A glutamate on an acetyltransferase helix and the antibody around it

A helical glutamate sits at the heart of this site on a putative acetyltransferase from Rikenellaceae. The binder is an antibody Fv. Every structure here is modelled, and every verdict on binding comes from a calculation rather than an experiment.

Target: MIERLESPAPAELDALTALWEGSVRATHDFLAPEDIAFFRRMVREEALSGVEELYVIRDSENRFAAFAGIEAGNLEMLFVAPGKRGKGLGRELVEYLVAHRGVRRVDVNEQNAQATGFYARMGFRVVSRSDTDPSGRPYPILHLSL

Starting antibody: VH: EVQLQQSGPELVQPGASVKISCKTSGYFVNMLSIHWVKQSHGKSLEWIGGIHQLYDRISYKQSFKDKATLTVDKSSSTAYMELNSLTSEDSAVYYCATLGLDYWGQGTLVTVSA VL: DILLTQSPAILSVSPGERVSFSCRASQSVYKELHWFQQRINGSPRLLIEYASTLESGIPSRFSGSGSGTDFTLTINSVESEDIADYYCQQSLNKVLTFGSGTKLEIK

Predicted structure:
């Protein structure tokens, strides 16, 4: 069941941040460990609390299994808990958001082959590329659109 | 290490405007929110507003909505706050801060002389 | 807006004494409460984040406790370099607010 979190409580922010960290450590081997630590603070303090729309999927034990964030029609975040990957949760979120929330764009690290393949299978295509991420670090970004 | 360097002191006449700069350097500075805080002599700290750089949104405390204008130039990693229609009530030290309020600039003294 | 009330306004203590600063919120802020030190002519400096987490580089004589509406900053053995104003600040919502501060003086 996909649920929108309107104003996540501090404990929910902590849990979503932990989900993000687990997912990134499992899927973003190209990121330096110190960058992951700094991104964790940014995710908790900036990204999750500030994003326009935040959607979650909970498992049978009511724990967060996946989440997605939307800003101005752009899919800003999509993360699945490490133990919940391969179960179609990411597809379920993207399909719902495309169909019901008008999502048409997503940005993805070029070095993240799993994510780029996933979005390609969902019908997204590369429309442009940035040589660095928004902070100026050497993490190229592919800009994808339907 | 994130660092914030503010422009120097300003002595201005009532009714004028002033624009204070805050140059950021260090880890991921172009993705961090930049906040502005006022401290009048002998008084507490008061949040003015902030620029959420990640989502390109600006928010103001209601009392500063018509007083302050916040901007950022990401190419130079420099945030600006412009204060308009200055009165003696605007005389204060103004700080910029980032990553919430974890890192602070050195402050900019604005003195509005009669 | 969430009001933060600090008491007392002034604490006067001798070197080596234990001192505690109080901050009360007008509504629960959970653990979203932070403590700052400001020395004369200096910028605010983060001491404690999220009620009890000591910032890197801050002496271990500083500690924080509390949750919800009542929070305490403690210095277990005051040193002369601790002469400063101390502020609490909440980050639960987007409108950030500060307490009025407590001035620490050494007798």
């Amino acid at each position: 069941m996909i649920e929108r979190l309107e104003s996540p409580a501090p404990a929910e922010l902590d849990a979503l941040t932990a989900l993000w960290e687990g997912s990134v450590r499992a899927t973003h081997d190209f990121l330096a460990p110190e960058d992951i630590a700094f991104f964790r603070r940014m995710v908790r303090e900036e990204a999750l609390s500030g994003v326009e729309e935040l959607y979650v999927i909970r498992d049978s034990e009511n724990r967060f299994a996946a989440f997605a964030g939307i800003e101005a029609g752009n899919l800003e975040m999509l993360f699945v808990a490490p133990g919940k990957r391969g179960k179609g949760l990411g597809r379920e979120l993207v399909e719902y958001l495309v169909a019901h929330r008008g999502v048409r764009r997503v940005d993805v690290n070029e070095q993240n082959a799993q994510a780029t393949g996933f979005y390609a299978r969902m019908g997204f295509r590369v429309v442009s590329r940035s040589d660095t991420d928004p902070s100026g670090r050497p993490y190229p970004i592919l800009h994808l659109s339907l | 290490e994130v660092q914030l360097q503010q422009s120097g002191p300003e002595l201005v006449q009532p009714g004028a405007s002033v624009k204070i700069s805050c140059k950021t350097s260090g880890y991921f500075v172009n993705m961090l929110s930049i906040h502005w805080v006022k401290q009048s002599h002998g008084k507490s700290l008061e949040w003015i507003g902030g620029i959420h750089q990640l989502y390109d949104r600006i928010s103001y405390k209601q009392s500063f909505k018509d007083k302050a204008t916040l901007t950022v130039d990401k190419s130079s990693s420099t945030a600006y706050m412009e204060l308009n229609s200055l009165t003696s009530e605007d005389s204060a030290v103004y700080y910029c801060a980032t990553l919430g309020l974890d890192y602070w600039g050195q402050g900019t003294l604005v003195t509005v002389s009669a | 807006d969430i009001l933060l009330t600090q008491s007392p306004a002034i604490l006067s203590v001798s070197p080596g004494e234990r001192v505690s600063f109080s901050c009360r919120a007008s509504q629960s802020v959970y653990k979203e409460l932070h403590w700052f030190q400001q020395r004369i002519n200096g910028s605010p400096r983060l001491l404690i984040e999220y009620a009890s987490t000591l910032e890197s580089g801050i002496p271990s004589r500083f500690s924080g406790s509390g949750s919800g509406t009542d929070f305490t900053l403690t210095i277990n053995s005051v040193e002369s370099e601790d002469i400063a104003d101390y502020y609490c600040q909440q980050s639960l919502n987007k409108v950030l607010t500060f307490g009025s501060g407590t001035k620490l003086e050494i007798k």

Numbering runs sequentially along each chain, without an antibody scheme. Antibody residues are marked heavy-chain or light-chain, and all others are the target's. That central glutamate, Glu46, initially hydrogen-bonds to heavy-chain Ser33 and, through its backbone, to heavy-chain His52. Each mutant is compared with the working design, the best so far.

1. What does heavy-chain Y55N + light-chain Y30N + light-chain Y50R do? Predicted binding is far weaker. Heavy-chain Tyr55 in CDR-H2 normally hydrogen-bonds to the Ala47 backbone and lies against Ala47, Gly50, Val51, Glu71 and Glu76. Light-chain Tyr30 rests on Pro10, and light-chain Tyr50 hydrogen-bonds to Glu45. With all three rings gone, no reliable pose emerges, and their contributions cannot be separated.

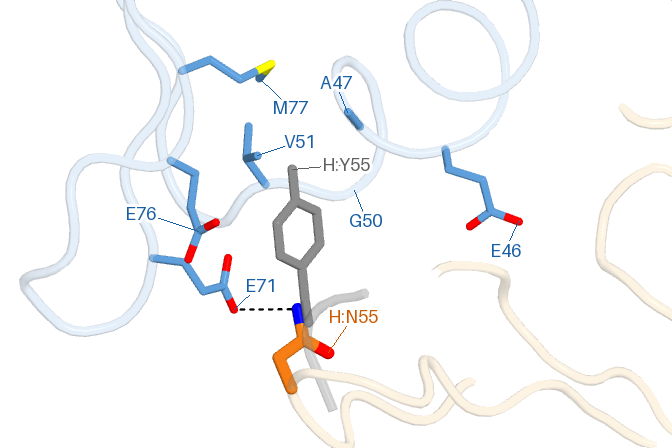
Heavy-chain Y55N near Ala47, Gly50 and Glu71, with the old side chain gray, the new one orange and target residues blue. Each close-up shows one of several predicted models, with close polar atoms joined by dashes; the description keeps to bonds found in a majority of the models.

2. How does heavy-chain L99D + D102Q + Y103Q fare? It ranks worse. In CDR-H3, heavy-chain Leu99 lies against Phe38 and Arg41, whereas its replacement puts a negative charge beside Glu46. Heavy-chain Gln102 reduces a salt bridge with Arg41 to a hydrogen bond. Both plausibly hurt, while heavy-chain position 103 has no lasting contact either way.

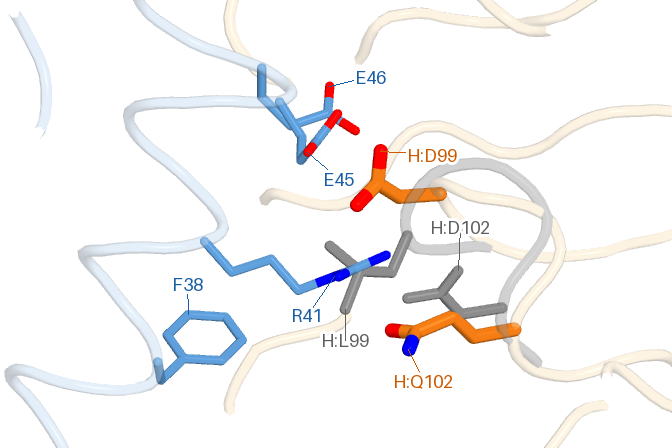
Heavy-chain L99D + D102Q with Phe38, Arg41, Glu45 and Glu46.

3. What about heavy-chain R57L, in CDR-H2? The calculation strongly disfavors it. The arginine forms a salt bridge with Glu71 and a hydrogen bond to the Gly50 backbone. Leucine's side chain can make neither, which probably explains why the complex no longer settles into a convincing arrangement.

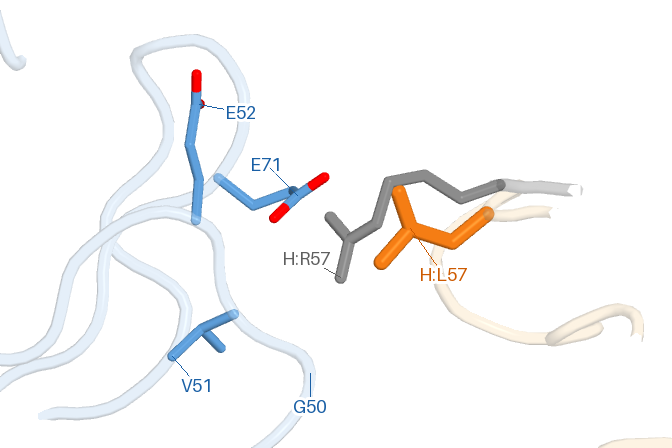
Heavy-chain R57L with Gly50, Val51, Glu52 and Glu71.

4. Does light-chain K94R, in CDR-L3, make a difference? Predicted binding is essentially unchanged. The lysine has no persistent partner, while arginine reaches Ser49 and Gly50. That extra touch apparently adds little, and lysine stays.

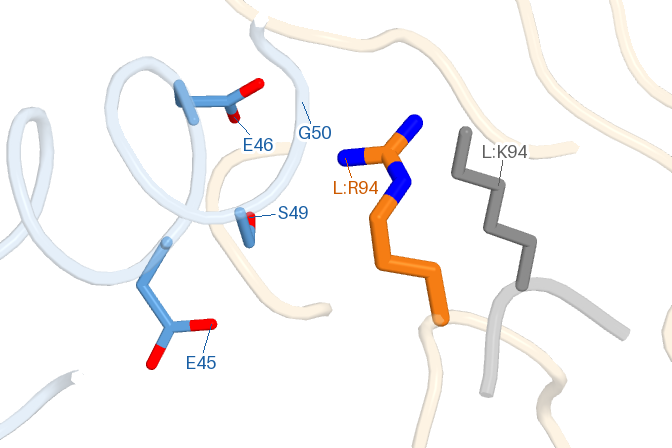
Light-chain K94R with Glu45, Glu46, Ser49 and Gly50.

5. What comes of heavy-chain G100L, in CDR-H3? The predicted effect is positive. Glycine only grazes Glu46, but leucine settles against Glu45, probably supplying packing that glycine cannot. Heavy-chain His52 also gains a hydrogen bond to Glu46, although light-chain Glu32 now sits near the like-charged Glu45. This mutant becomes the working design.

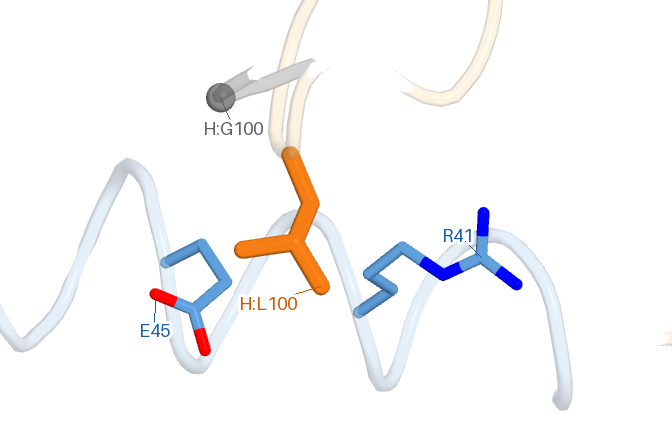
Heavy-chain G100L with Arg41 and Glu45.

6. Where does heavy-chain L54E + heavy-chain D102E + light-chain K31Y land? It ranks worse. Light-chain Tyr31 trades a salt bridge with Asp14 for hydrogen bonds to Asp14 and the Pro10 and Ala11 backbone, and heavy-chain Glu102 keeps the Arg41 bridge. However, heavy-chain Glu54 gives up leucine's contact with Glu46 and Ala47, and heavy-chain His52 lets go of Glu46. The losses around that central acid may outweigh the new bonds.

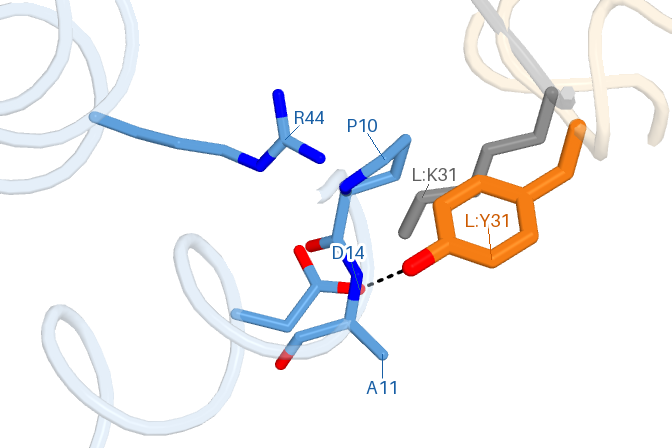
Light-chain K31Y with Pro10, Ala11, Asp14 and Arg44.

7. How does heavy-chain R57K compare? It ranks about level. Lysine preserves both the Glu71 salt bridge and the Gly50 backbone bond. Set beside the leucine mutant, this suggests that the position needs a positive hydrogen-bond donor, and either basic residue serves. The working design is unchanged.

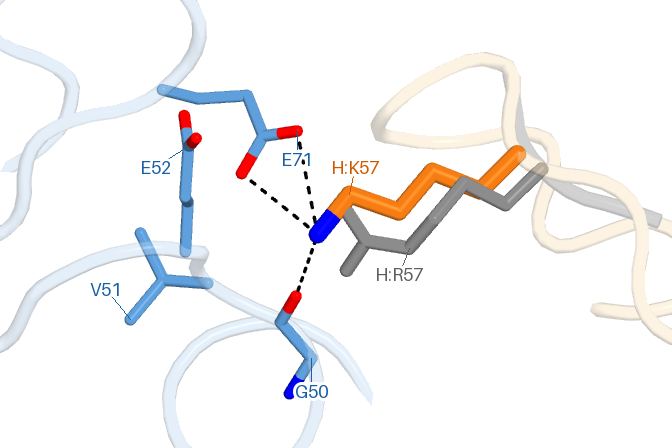
Heavy-chain R57K with Gly50, Val51, Glu52 and Glu71.

8. What happens with heavy-chain F28I + M31Y + L99F? Predicted binding is weaker. In CDR-H1, heavy-chain Phe28 lies against Phe39, Ser135 and Arg137, while isoleucine merely brushes Ser135 and Gly136. Heavy-chain Tyr31 reaches Met42, Pro134 and Ser135, and heavy-chain Phe99 spreads over Met42, Glu45 and Glu46. Losing the first ring may be the cost, though either new ring could also fit poorly.

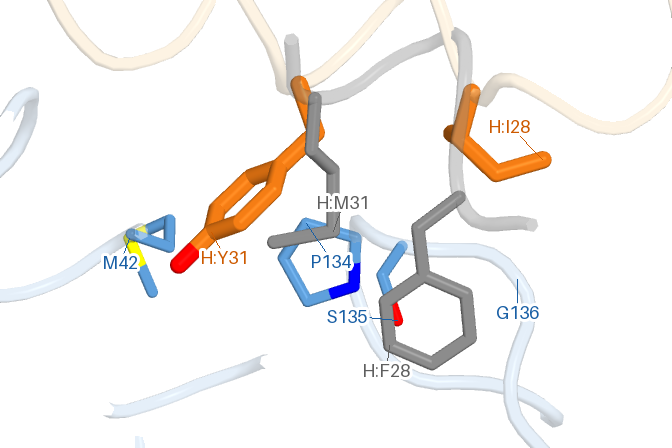
Heavy-chain F28I + M31Y near Met42, Pro134, Ser135 and Gly136, with the old binder laid onto the new pose.

9. Does light-chain E49T, a framework change, matter? The predicted effect is neutral. In the working design this glutamate forms a salt bridge with Arg41, and threonine substitutes a hydrogen bond. The charge may be dispensable because heavy-chain Asp102 also pairs with Arg41. The change is not kept.

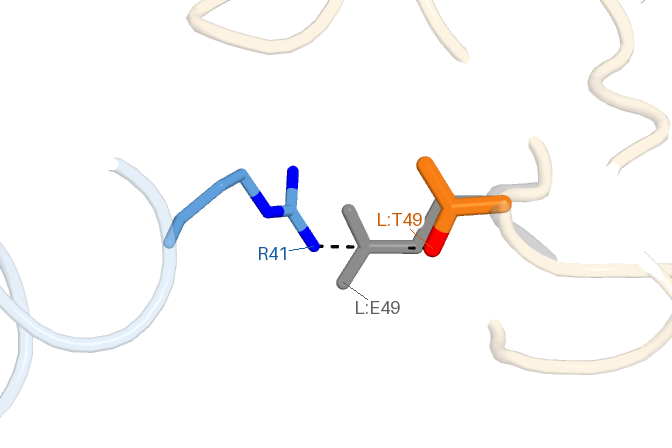
Light-chain E49T with Arg41.

10. What does heavy-chain M31L + Q53N + R57K bring? Predicted binding stays much the same. Heavy-chain Leu31 nestles against Met42, Pro134 and Ser135, where the working design's methionine only skims Glu46. Heavy-chain Lys57 retains arginine's bonds, and heavy-chain position 53 has no regular partner. Meanwhile, heavy-chain His52 loses its hydrogen bonds to Glu46, perhaps cancelling a gain. Nothing carries forward.

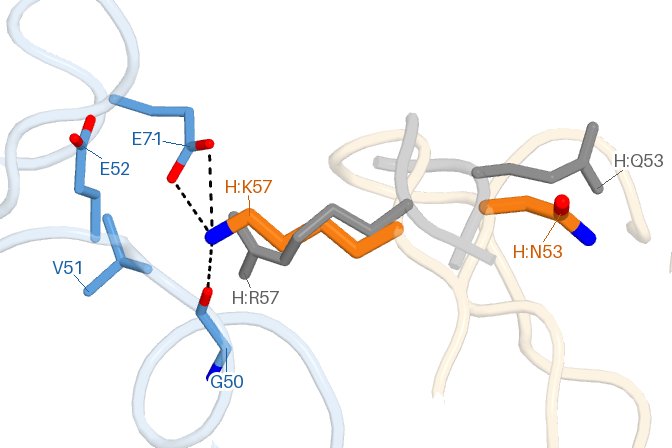
Heavy-chain R57K + Q53N with Gly50, Val51, Glu52 and Glu71.

11. How is heavy-chain Y27F + heavy-chain Y55L + light-chain E49D judged? It ranks far worse. Heavy-chain Leu55 still touches Gly50, Val51, Glu71 and Glu76, but lacks tyrosine's bond to the Ala47 backbone, and heavy-chain Leu54 also leaves Ala47. Heavy-chain Phe27 contacts Asp35 where tyrosine contacts Phe38, while light-chain Asp49 keeps the Arg41 bridge. The loosened hold on Ala47 is a plausible cause, though it is not isolated.

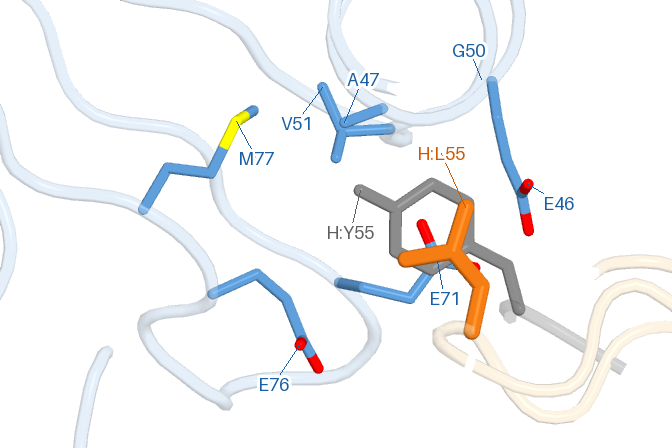
Heavy-chain Y55L with Ala47, Gly50, Val51, Glu71 and Glu76.

12. And heavy-chain L54A + light-chain Y50N + light-chain L92R? The calculation disfavors it. The shorter heavy-chain Ala54 and light-chain Asn50 lose their predecessors' contacts, with Glu46 and Ala47 and with Glu45 respectively. Light-chain Arg92 swaps packing on Pro10 for a hydrogen bond to the Pro8 backbone, and light-chain Glu32 loses its Arg44 salt bridge. One new bond seems poor compensation.

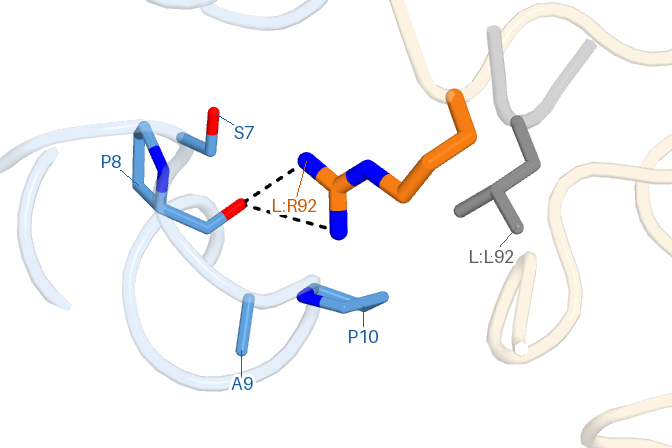
Light-chain L92R with Ser7, Pro8, Ala9 and Pro10.

13. What is the result of heavy-chain F28Y + M31L + R57K? Predicted binding is stronger. Heavy-chain Tyr28 keeps the ring's contacts with Phe39, Ser135 and Arg137 and adds Phe38. Heavy-chain Leu31 again covers Met42, Pro134 and Ser135, heavy-chain Lys57 holds Glu71 and Gly50, and heavy-chain Asn30 gains a bond to the Pro134 backbone. Mutant 10 shares two of these changes and is neutral, which points toward the tyrosine, but that mutant also alters heavy-chain Gln53, so the credit is uncertain. All three enter the working design.

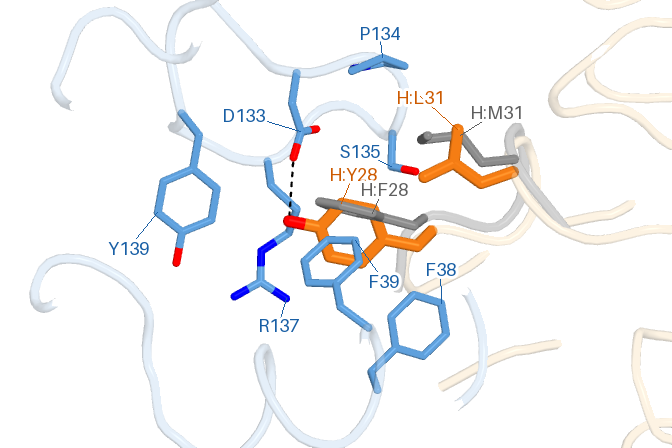
Heavy-chain F28Y + M31L with Phe38, Phe39, Pro134, Ser135 and Arg137.

14. How does heavy-chain Y27W + heavy-chain Y55T + light-chain E32K turn out? The predicted effect is strongly negative. In the working design, heavy-chain Tyr27 hydrogen-bonds to Asp35, heavy-chain Tyr55 grips Ala47, and light-chain Glu32 pairs with Arg44. Lysine there might repel Arg44, but the mutant yields no trustworthy pose to inspect. As in mutants 1 and 11, a steep drop accompanies the loss of heavy-chain Tyr55.

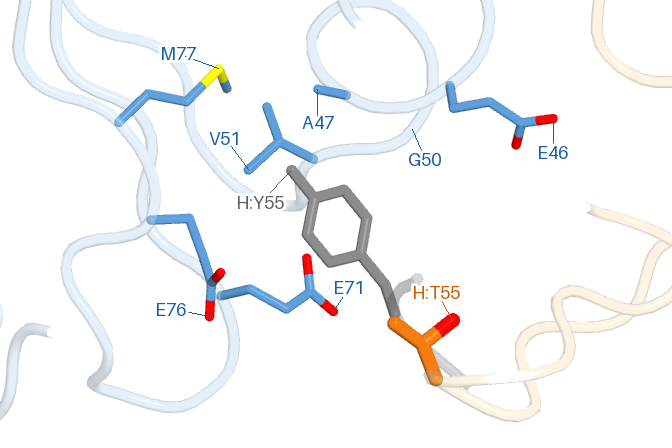
Heavy-chain Y55T near Ala47, Gly50 and Glu71, with the mutant laid onto the earlier design's pose.

15. What does heavy-chain N30D, in CDR-H1, do? The ranking scarcely moves. Asparagine hydrogen-bonds to the Pro134 backbone, whereas aspartate bonds to Ser135, and both lie against that serine. The exchange looks even, and asparagine stays.

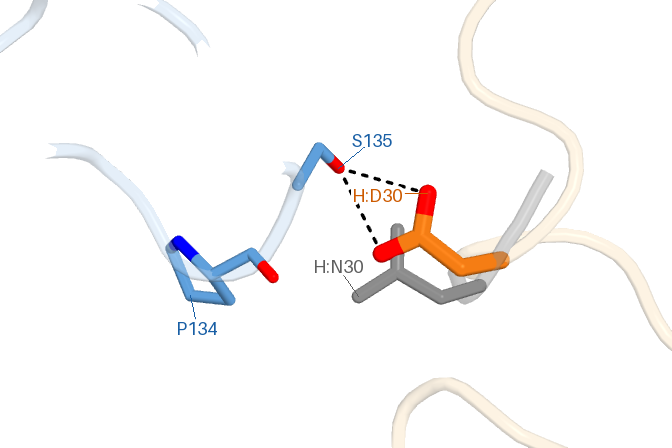
Heavy-chain N30D with Pro134 and Ser135.

The best design overall is mutant 13, carrying heavy-chain F28Y + M31L + R57K + G100L. It ranks better than the start, and its interface is modelled with confidence.

Final antibody: VH: EVQLQQSGPELVQPGASVKISCKTSGYYVNLLSIHWVKQSHGKSLEWIGGIHQLYDKISYKQSFKDKATLTVDKSSSTAYMELNSLTSEDSAVYYCATLLLDYWGQGTLVTVSA VL: DILLTQSPAILSVSPGERVSFSCRASQSVYKELHWFQQRINGSPRLLIEYASTLESGIPSRFSGSGSGTDFTLTINSVESEDIADYYCQQSLNKVLTFGSGTKLEIK

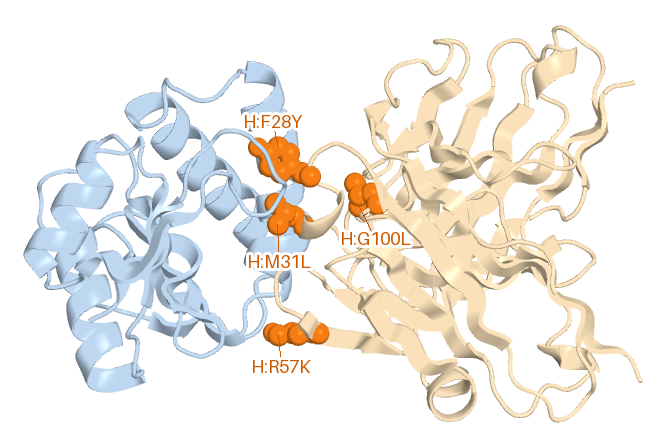
The final complex, with the target pale blue, the antibody pale orange and side chains that differ from the start as orange spheres.

The predictions favor a basic side chain at heavy-chain 57, facing Glu71 and Gly50, and leucine over glycine at heavy-chain 100, against Glu45. Single changes support both preferences. Combined changes suggest keeping heavy-chain Tyr55 and Leu54 on Ala47, an aromatic ring at heavy-chain 28 beside Phe39, and leucine at heavy-chain 31 near Met42 and Pro134. Heavy-chain Ser33 and His52 supply hydrogen bonds to Glu46, though neither is varied. An acid at heavy-chain 102 suits Arg41, while the light chain covers Pro10 and offers polar partners to Arg44 and Glu45.

The calculations argue against a nonpolar residue at heavy-chain 57 and, less directly, against acids beside Glu46 or smaller replacements for the contacting rings and leucines. Extra contacts elsewhere do not appear to make up for those losses.